# Shaping a nanobody against PemK

The target is the growth inhibitor PemK from Bacteroidota. Its binding site is formed mainly by strands and neighbouring loops, where hydrophobic side chains lie among basic ones.

Target sequence: MEMNKGDIVLIPFPFTDLSGNKLRPAVILFSKESDIMVCFITSNMKWRDFSDIEIKKTEANGLKVDSVLKVSKIATLDKYLLVGKLGILNSSEIAEMNKILENLLKLK

Starting nanobody sequence: AVQLQASGGGFVQPGGSLRLSCAASGFTGPKVFAGWFRQAPGKEREFVSAIHESSGNTYYADSVKGRFTISRDNSKNTVYLQMNSLRAEDTATYYCAAIFLTSSGSNLYSIYWGQGTQVTVSS

The two are predicted to dock like this:
């Protein structure tokens, strides 16, 4: 499965294997041969901070409810744990995510 | 309750073909994905193929691209996996899976597993 930055995918919860029965959406930050790095999406709108991005549901992103991208909630997973692609962030959402990542990682 | 019945496994020589079927029943809401996973002895369960129900888009693990084809028959609530050019490394228990949105007000999804069907590729 080809995975690109900004893709919204389903991943297992908890993130250790596929033995559980719950999946959550996440955004691909990067992928390489056997690993992916993601940040998580939640429908809990109550816990907002500067590193969060509001994501409206659209046909293109495949989300079923308006949501929050938690840019600071980053994880690395084995690529075989990906279940499927729901959709993709738009270009302005990706640009905002990149700006937040720059600040979180203290890049100049 | 959602039930998934996988069938079609067996013994086959390298280069051979098998077709797996997964019949589903007991749905309480719309299926988002249907797919196939596999688990070889001593390994983690891994993704093989999926179909996104609303778009019809198909997805494949790199190891099976060009050899396996996922398809569906919505009139029978059945998903198929056509496996061609089988190799020894395809030997595994194959599980079908269906993915539903857990509730309409969330982004939490549930995956339901069928019983496995054994595929053995050996000369």
């Amino acid at each position: 499965m080809e995975m690109n930055k900004g893709d919204i995918v389903l991943i297992p919860f908890p993130f250790t294997d596929l033995s559980g029965n719950k999946l959550r959406p996440a955004v691909i930050l990067f992928s390489k041969e056997s690993d992916i790095m993601v940040c998580f999406i939640t429908s809990n709108m109550k816990w907002r901070d500067f590193s969060d991005i509001e994501i409206k549901k659209t046909e293109a992103n495949g989300l079923k409810v308006d949501s929050v991208l938690k840019v600071s909630k980053i994880a690395t997973l084995d690529k075989y744990l990906l279940v499927g692609k729901l959709g993709i962030l738009n270009s302005s959402e990706i640009a905002e995510m990149n700006k937040i990542l720059e600040n979180l990682l203290k890049l100049k | 309750a959602v039930q998934l019945q996988a069938s079609g496994g067996g013994f086959v020589q390298p280069g051979g073909s098998l077709r797996l079927s997964c019949a589903a029943s007991g749905f309480t809401g719309p299926k988002v994905f249907a797919g196939w996973f596999r688990q070889a002895p001593g390994k983690e369960r891994e993704f093989v193929s999926a179909i996104h129900e609303s778009s019809g888009n198909t997805y494949y693990a790199d190891s099976v691209k060009g050899r396996f084809t996922i398809s569906r028959d919505n009139s029978k609530n059945t998903v198929y996996l056509q496996m061609n050019s089988l190799r020894a490394e395809d030997t595994a228990t194959y599980y079908c899976a269906a993915i539903f949105l857990t509730s309409s007000g969330s982004n939490l999804y549930s995956i339901y597993w069928g019983q496995g069907t054994q595929v053995t590729v050996s000369s």

All structures and binding outcomes here are computed predictions, not measurements. Numbering runs sequentially along each chain and follows no antibody scheme. Each trial alters the template, meaning the best nanobody so far, whose binding loops are CDR1, CDR2 and CDR3.

## CDR3 and the target's strands

Trial 1. What does N107D+Y109E do in CDR3?

Result: The pair is predicted to be severely damaging. In the template, binder N107 rests on target P25 and hydrogen-bonds to S67, while binder Y109 lies against target L10, L23 and L86. The variant cannot be placed reliably. Burying a charge among leucines is probably costly, though either substitution could contribute.

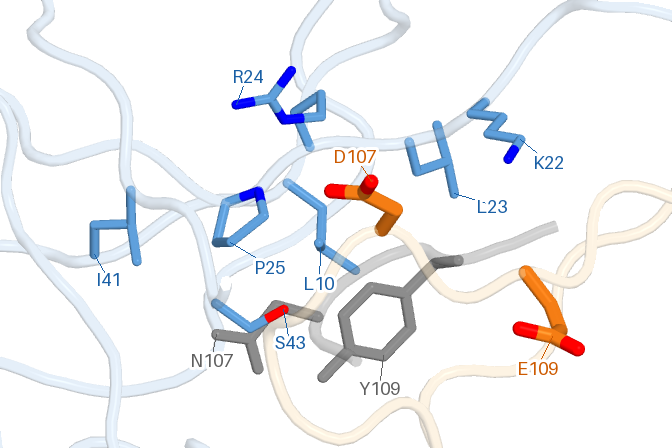
N107D+Y109E near target L10, L23 and P25, with old side chains gray, new ones orange and target residues blue. Each close-up shows one of several predicted models, with close polar atoms joined by dashes; the text counts only contacts that most of the models share.

Trial 2. How does S106V+L108T+I111Y fare in the same loop?

Result: It is predicted to impair binding greatly. Binder S106 only grazes the target, but L108 leans on target K22 and R24, and binder I111 meets target N21 and L23, with a backbone hydrogen bond to N21. No dependable pose emerges to show which change matters.

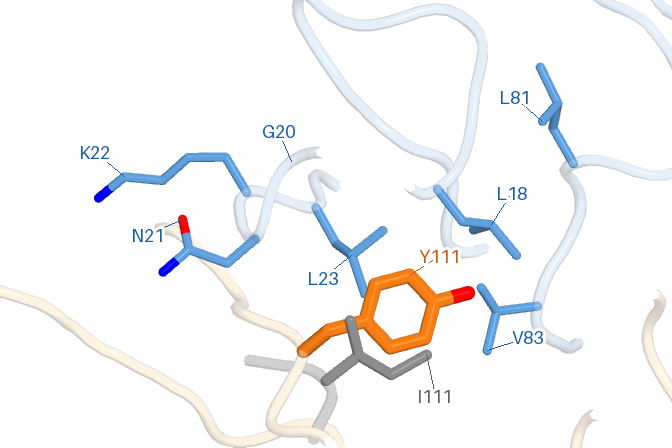
I111Y beside target N21, L23 and V83.

## CDR1 and CDR2 alongside CDR3

Trial 3. What follows from V32W, a larger side chain in CDR1?

Result: V32W is predicted to improve binding, and it joins the template. Neither side chain holds a steady target contact here. Binder N107 gains contact with target L63 and a hydrogen bond to the V65 backbone, while binder F33 and Y59 lose some packing. The benefit may be indirect.

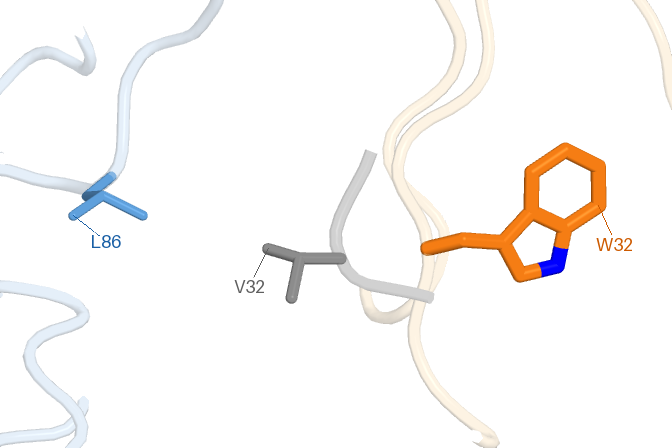
V32W with target L86.

Trial 4. What about Y59F+L108F+Y109L, spanning CDR2 and CDR3?

Result: This set is predicted to be highly damaging. Beforehand, binder Y59 touches target M1, binder L108 meets target K22 and R24, and binder Y109 covers the leucine patch of target L10, L23 and L86. Afterwards the pose is uncertain. Keeping these positions hydrophobic is apparently not enough.

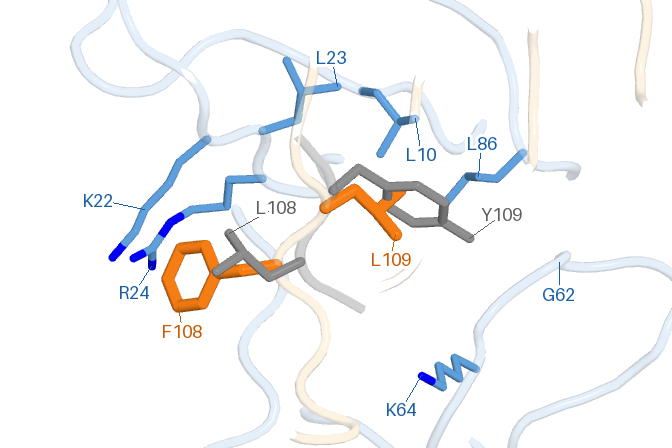
Y109L+L108F among target L10, K22, L23, R24 and L86.

Trial 5. How does the single CDR3 substitution N107F affect the design?

Result: A large impairment of binding is predicted, with no reliable placement. The template's N107 hydrogen-bonds to target S67 and the backbone of K64 and V65, while touching P25 and L63. A phenyl ring cannot form such bonds and is probably too bulky for this niche.

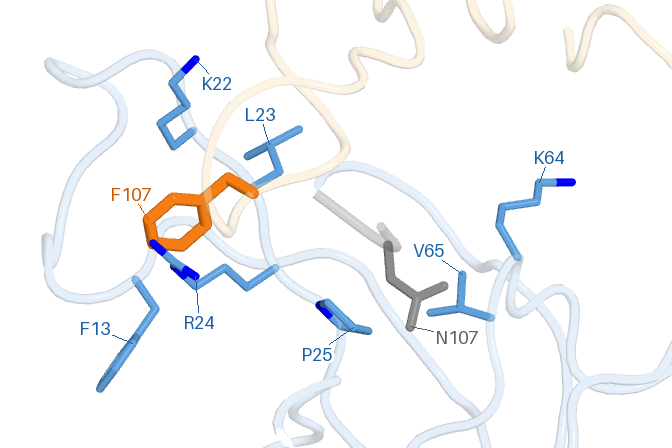
N107F laid onto the earlier design's pose, near target P25, K64 and V65.

Trial 6. What happens with G105V+S110Y in CDR3?

Result: Together they are predicted to impair binding. Binder position 105 only skims target V65 either way, whereas Y110 settles against target N21 and K22, which serine hardly reached. The added contact does not explain the loss; replacing a flexible glycine might strain the loop.

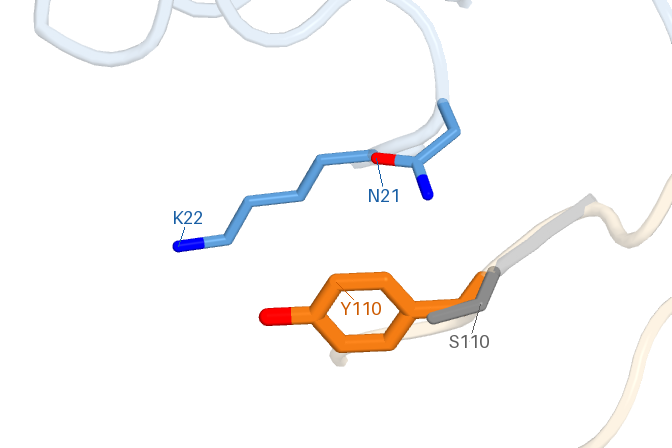
S110Y next to target N21 and K22.

Trial 7. Where does S54D+Y59Q+S110E, across CDR2 and CDR3, lead?

Result: The combination is predicted to be advantageous and is carried forward. Binder S54 had no steady partner, but D54 forms a salt bridge with target K64. Binder E110 sits more firmly on target N21, while binder Q59 loosens the contact with target M1. Acids plausibly suit this lysine-rich surface, although no substitution is isolated.

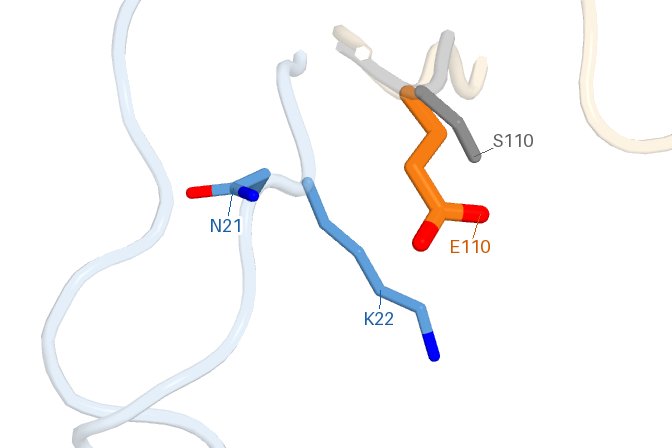
S110E alongside target N21 and K22.

Trial 8. What is the effect of S106D+Y109R+E110R in CDR3?

Result: It is predicted to be damaging. Binder D106 stays peripheral. R109 retains target L10 and L23 and hydrogen-bonds to the G62 backbone, but loses L86 and lies near K64. Binder R110 hydrogen-bonds to target N21, close to K22. Repulsion from those lysines may outweigh the new bonds.

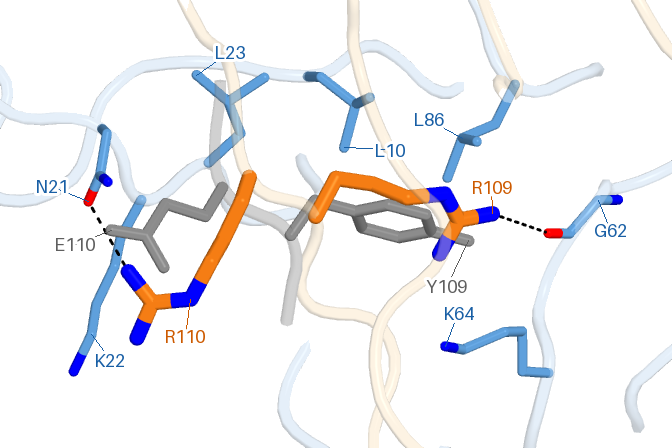
Y109R+E110R with target N21, K22, L23, G62 and K64.

Trial 9. How does W32F+Q59E+Y109I, one substitution in each CDR, compare?

Result: It is predicted to impair binding sharply. In the current template, W32 lies against target L10, G84, K85 and L86; F32 meets K64 and L86. Binder E59 rests on target M1. Binder I109 keeps its backbone bond to target L23 but trades L86 for P25. The smaller side chains may cover the leucine patch less well.

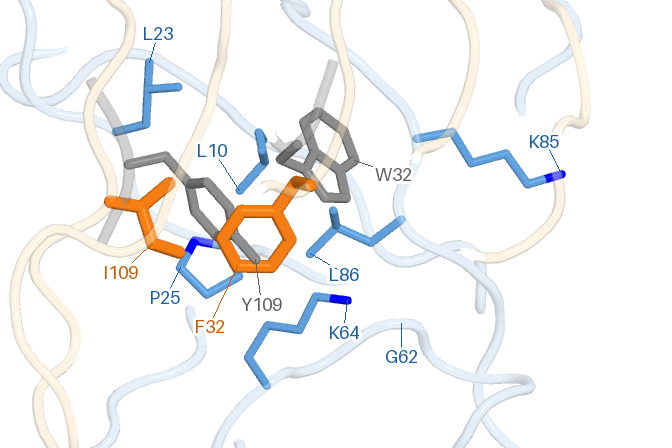
Y109I+W32F around target L10, L23, P25 and L86.

Trial 10. What comes of F33P+S106N+Y109K in CDR1 and CDR3?

Result: The trio is predicted to be very damaging, and its pose is unresolved. Binder F33 and S106 make only glancing contact in the template, whereas Y109 occupies the leucine patch. Lysine probably suits that patch poorly, and proline could also distort CDR1.

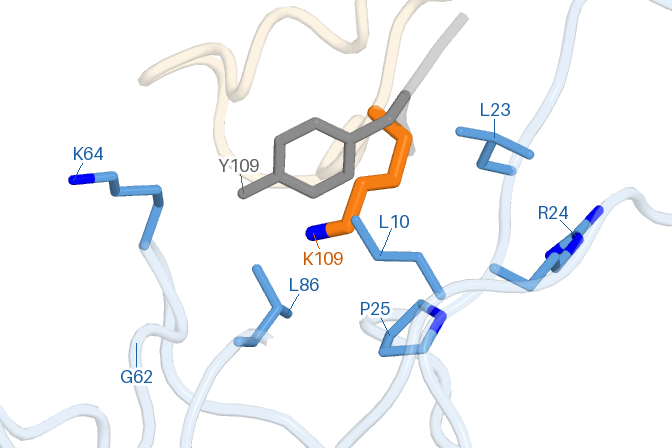
Y109K near target L10, L23 and L86.

Trial 11. What does H52N+D54W do in CDR2?

Result: This pair is predicted to impair binding. Binder H52 brushes target K85, and binder D54 pairs with target K64, but neither replacement finds a lasting partner. Losing the salt bridge is a likely cause, though the H52N change may contribute.

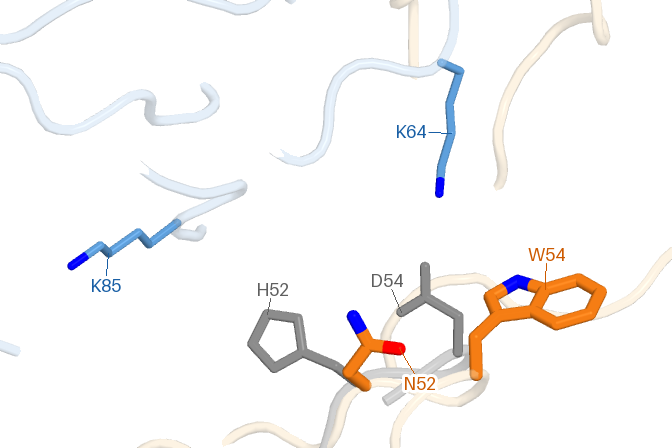
D54W+H52N beside target K64 and K85.

## Along the CDR3 loop

Trial 12. How does the template respond to I99Y+L101V+E110A?

Result: The set is predicted to be damaging. Binder Y99 keeps target L23 but loses V83, binder V101 still reaches target K64, and binder A110 retains only a faint touch on target N21. Binder N107 also slips from target P25 and L63, suggesting that the disturbance spreads along the loop.

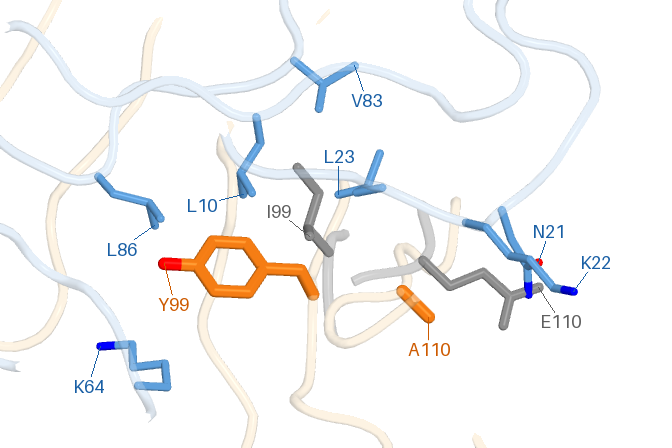
I99Y+E110A with target N21, L23 and V83.

Trial 13. What difference does S106T make?

Result: S106T is predicted to be tolerated, with essentially no change, and the template keeps serine. Both side chains skim target K64 and V65, and threonine also brushes S43. The extra methyl group seems to have little to engage at this edge.

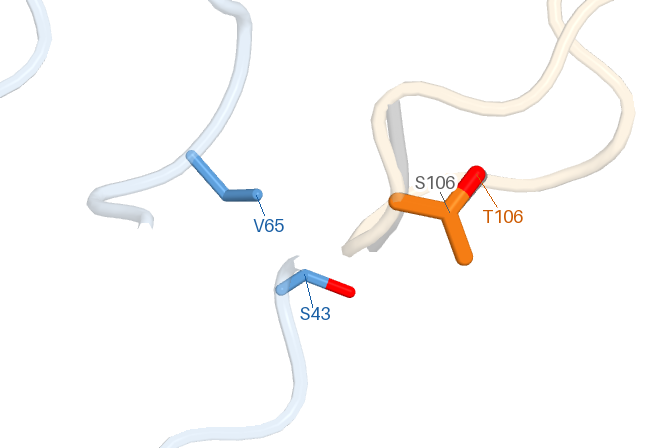
S106T near target S43 and V65.

Trial 14. How does N107Q+I111T turn out?

Result: These substitutions are predicted to impair binding severely, leaving no trustworthy pose. Glutamine keeps the amide, but its extra length may misalign the hydrogen bonds to target K64, V65 and S67. Threonine offers less hydrophobic surface where binder I111 meets target L23 and V83. Their effects cannot be separated.

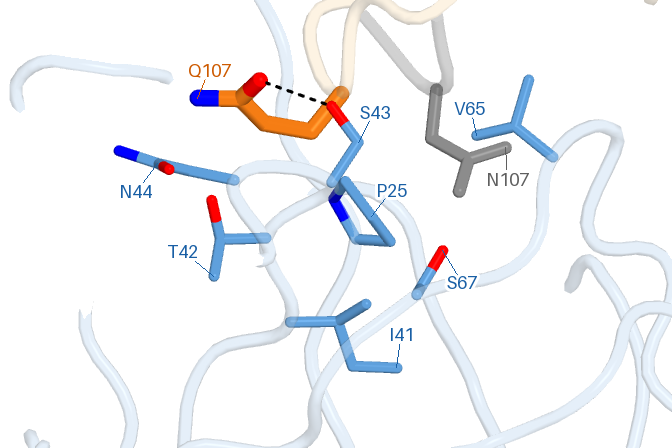
N107Q among target P25, S43, V65 and S67.

Trial 15. And what of N107Y alone?

Result: It is predicted to be damaging. Binder Y107 lies against target F13 and K22, giving up asparagine's hydrogen bonds and its contact with target P25 and L63. Read alongside N107F, this suggests that an aromatic ring does not fit the small polar niche.

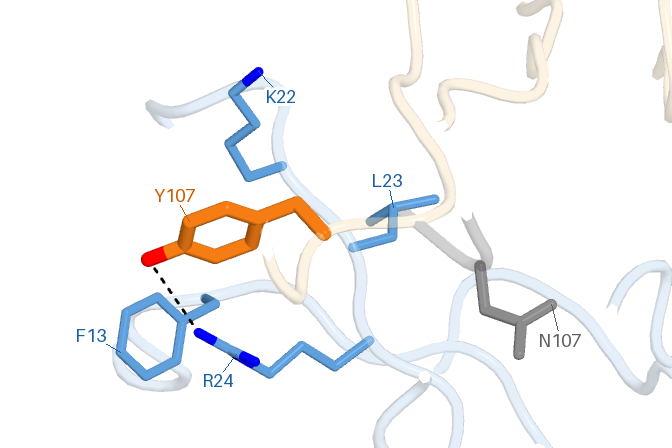
N107Y with the old binder laid onto the new pose, near target F13 and K22.

## The leucine patch and its rim

Trial 16. What does W32V+F33M do in CDR1?

Result: The pair is predicted to improve binding and enters the template. Restoring valine gives up tryptophan's broad contact, but binder M33 now rests on target L86, where F33 only grazed target V83. Binder H52 gains a hydrogen bond to the target K85 backbone, and binder I99 and Y109 reach target L10 and P25 respectively, though I99 and N107 lose other contacts. Flexible methionine beside a smaller neighbour may let the loops settle better.

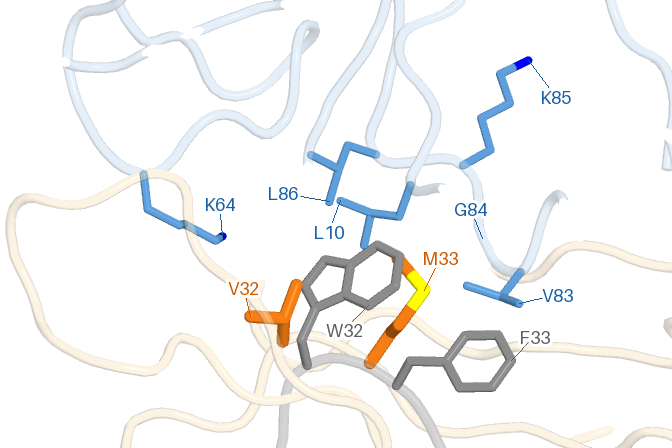
W32V+F33M with target L10, V83, K85 and L86.

Trial 17. What follows from Y109G in CDR3?

Result: Y109G is predicted to be strongly damaging. The backbone hydrogen bond to target L23 survives, but packing against L10, L23, P25 and L86 disappears and the nanobody shifts. This lone substitution points to the tyrosine side chain as an anchor that backbone pairing cannot replace.

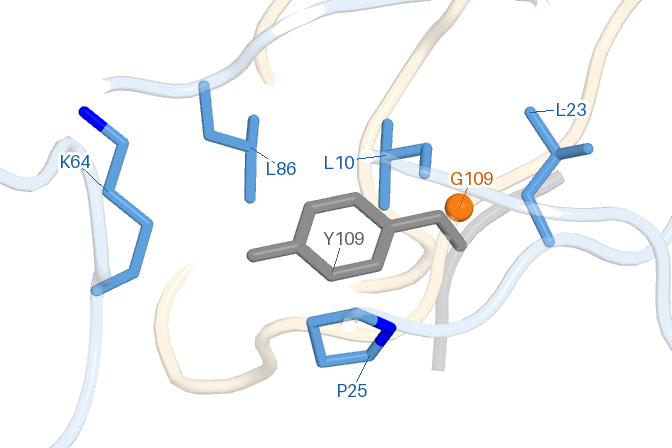
Y109G facing target L10, L23, P25 and L86.

Trial 18. How does I111L, an exchange of isomers in CDR3, fare?

Result: It is predicted to impair binding. Binder L111 preserves the backbone bond to target N21 and contact with N21 and L23, but no longer engages V83. Isoleucine's branching probably matches this surface better.

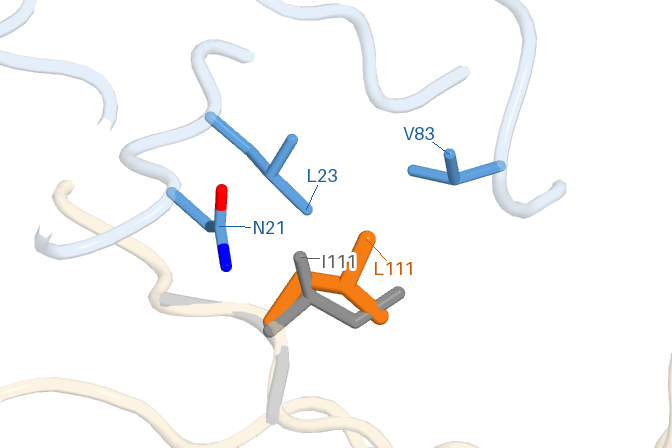
I111L beside target N21, L23 and V83.

Trial 19. What happens with S55P in CDR2?

Result: Proline is predicted to be tolerated, leaving binding about level, and is not adopted. Either residue merely brushes target E59. Binder D54 loses its salt bridge to target K64 while binder I99 gains contact with target V83, changes that may offset each other.

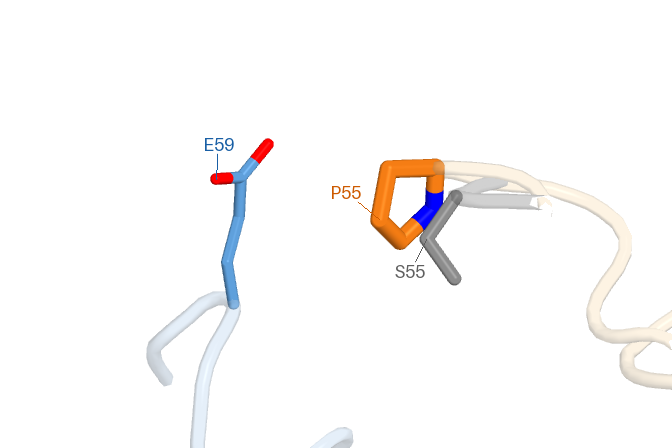
S55P near target E59.

## The whole interface

The best design is the template from trial 16, which differs from the start by F33M+S54D+Y59Q+S110E. Together, these substitutions are predicted to improve binding greatly, and the interface is modelled with confidence.

Final nanobody sequence: AVQLQASGGGFVQPGGSLRLSCAASGFTGPKVMAGWFRQAPGKEREFVSAIHEDSGNTQYADSVKGRFTISRDNSKNTVYLQMNSLRAEDTATYYCAAIFLTSSGSNLYEIYWGQGTQVTVSS

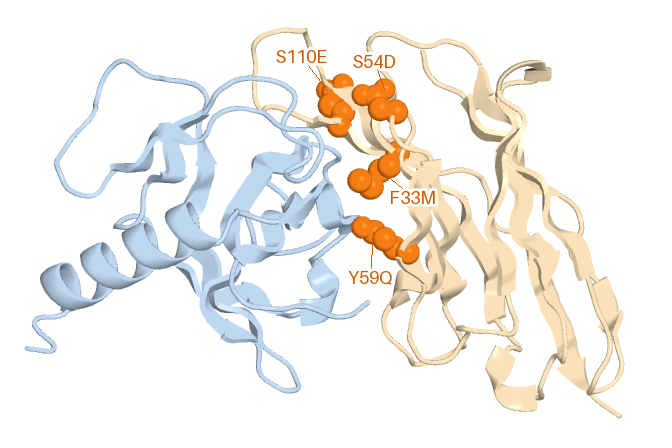
The final complex, with the target pale blue, the binder pale orange and side chains that differ from the start as orange spheres.

The predictions favor a binder anchored by CDR3. Y109 spreads an aromatic ring over target L10, L23, P25 and L86. Binder I111 fits a branched hydrophobic side chain against target L23 and V83, and both binder residues pair with the target's backbone. Binder N107 supplies a short amide that hydrogen-bonds to target S67. Binder M33 and I99 add aliphatic cover to the leucine patch, while framework F37, E44 and F47 meet target V83, Y80 and M1.

Around that core, the predictions favor acidic and polar residues, although these were only varied in combinations. In the final model, binder D54 and E110 form salt bridges with target K64 and K22, and binder H52 and Q59 hydrogen-bond to the target K85 backbone. Binder positions 55 and 106 appear to allow some freedom. The predictions argue against aromatic rings at 107, smaller or charged replacements at 109, a change of shape at 111, and positive charge beside the target's lysines.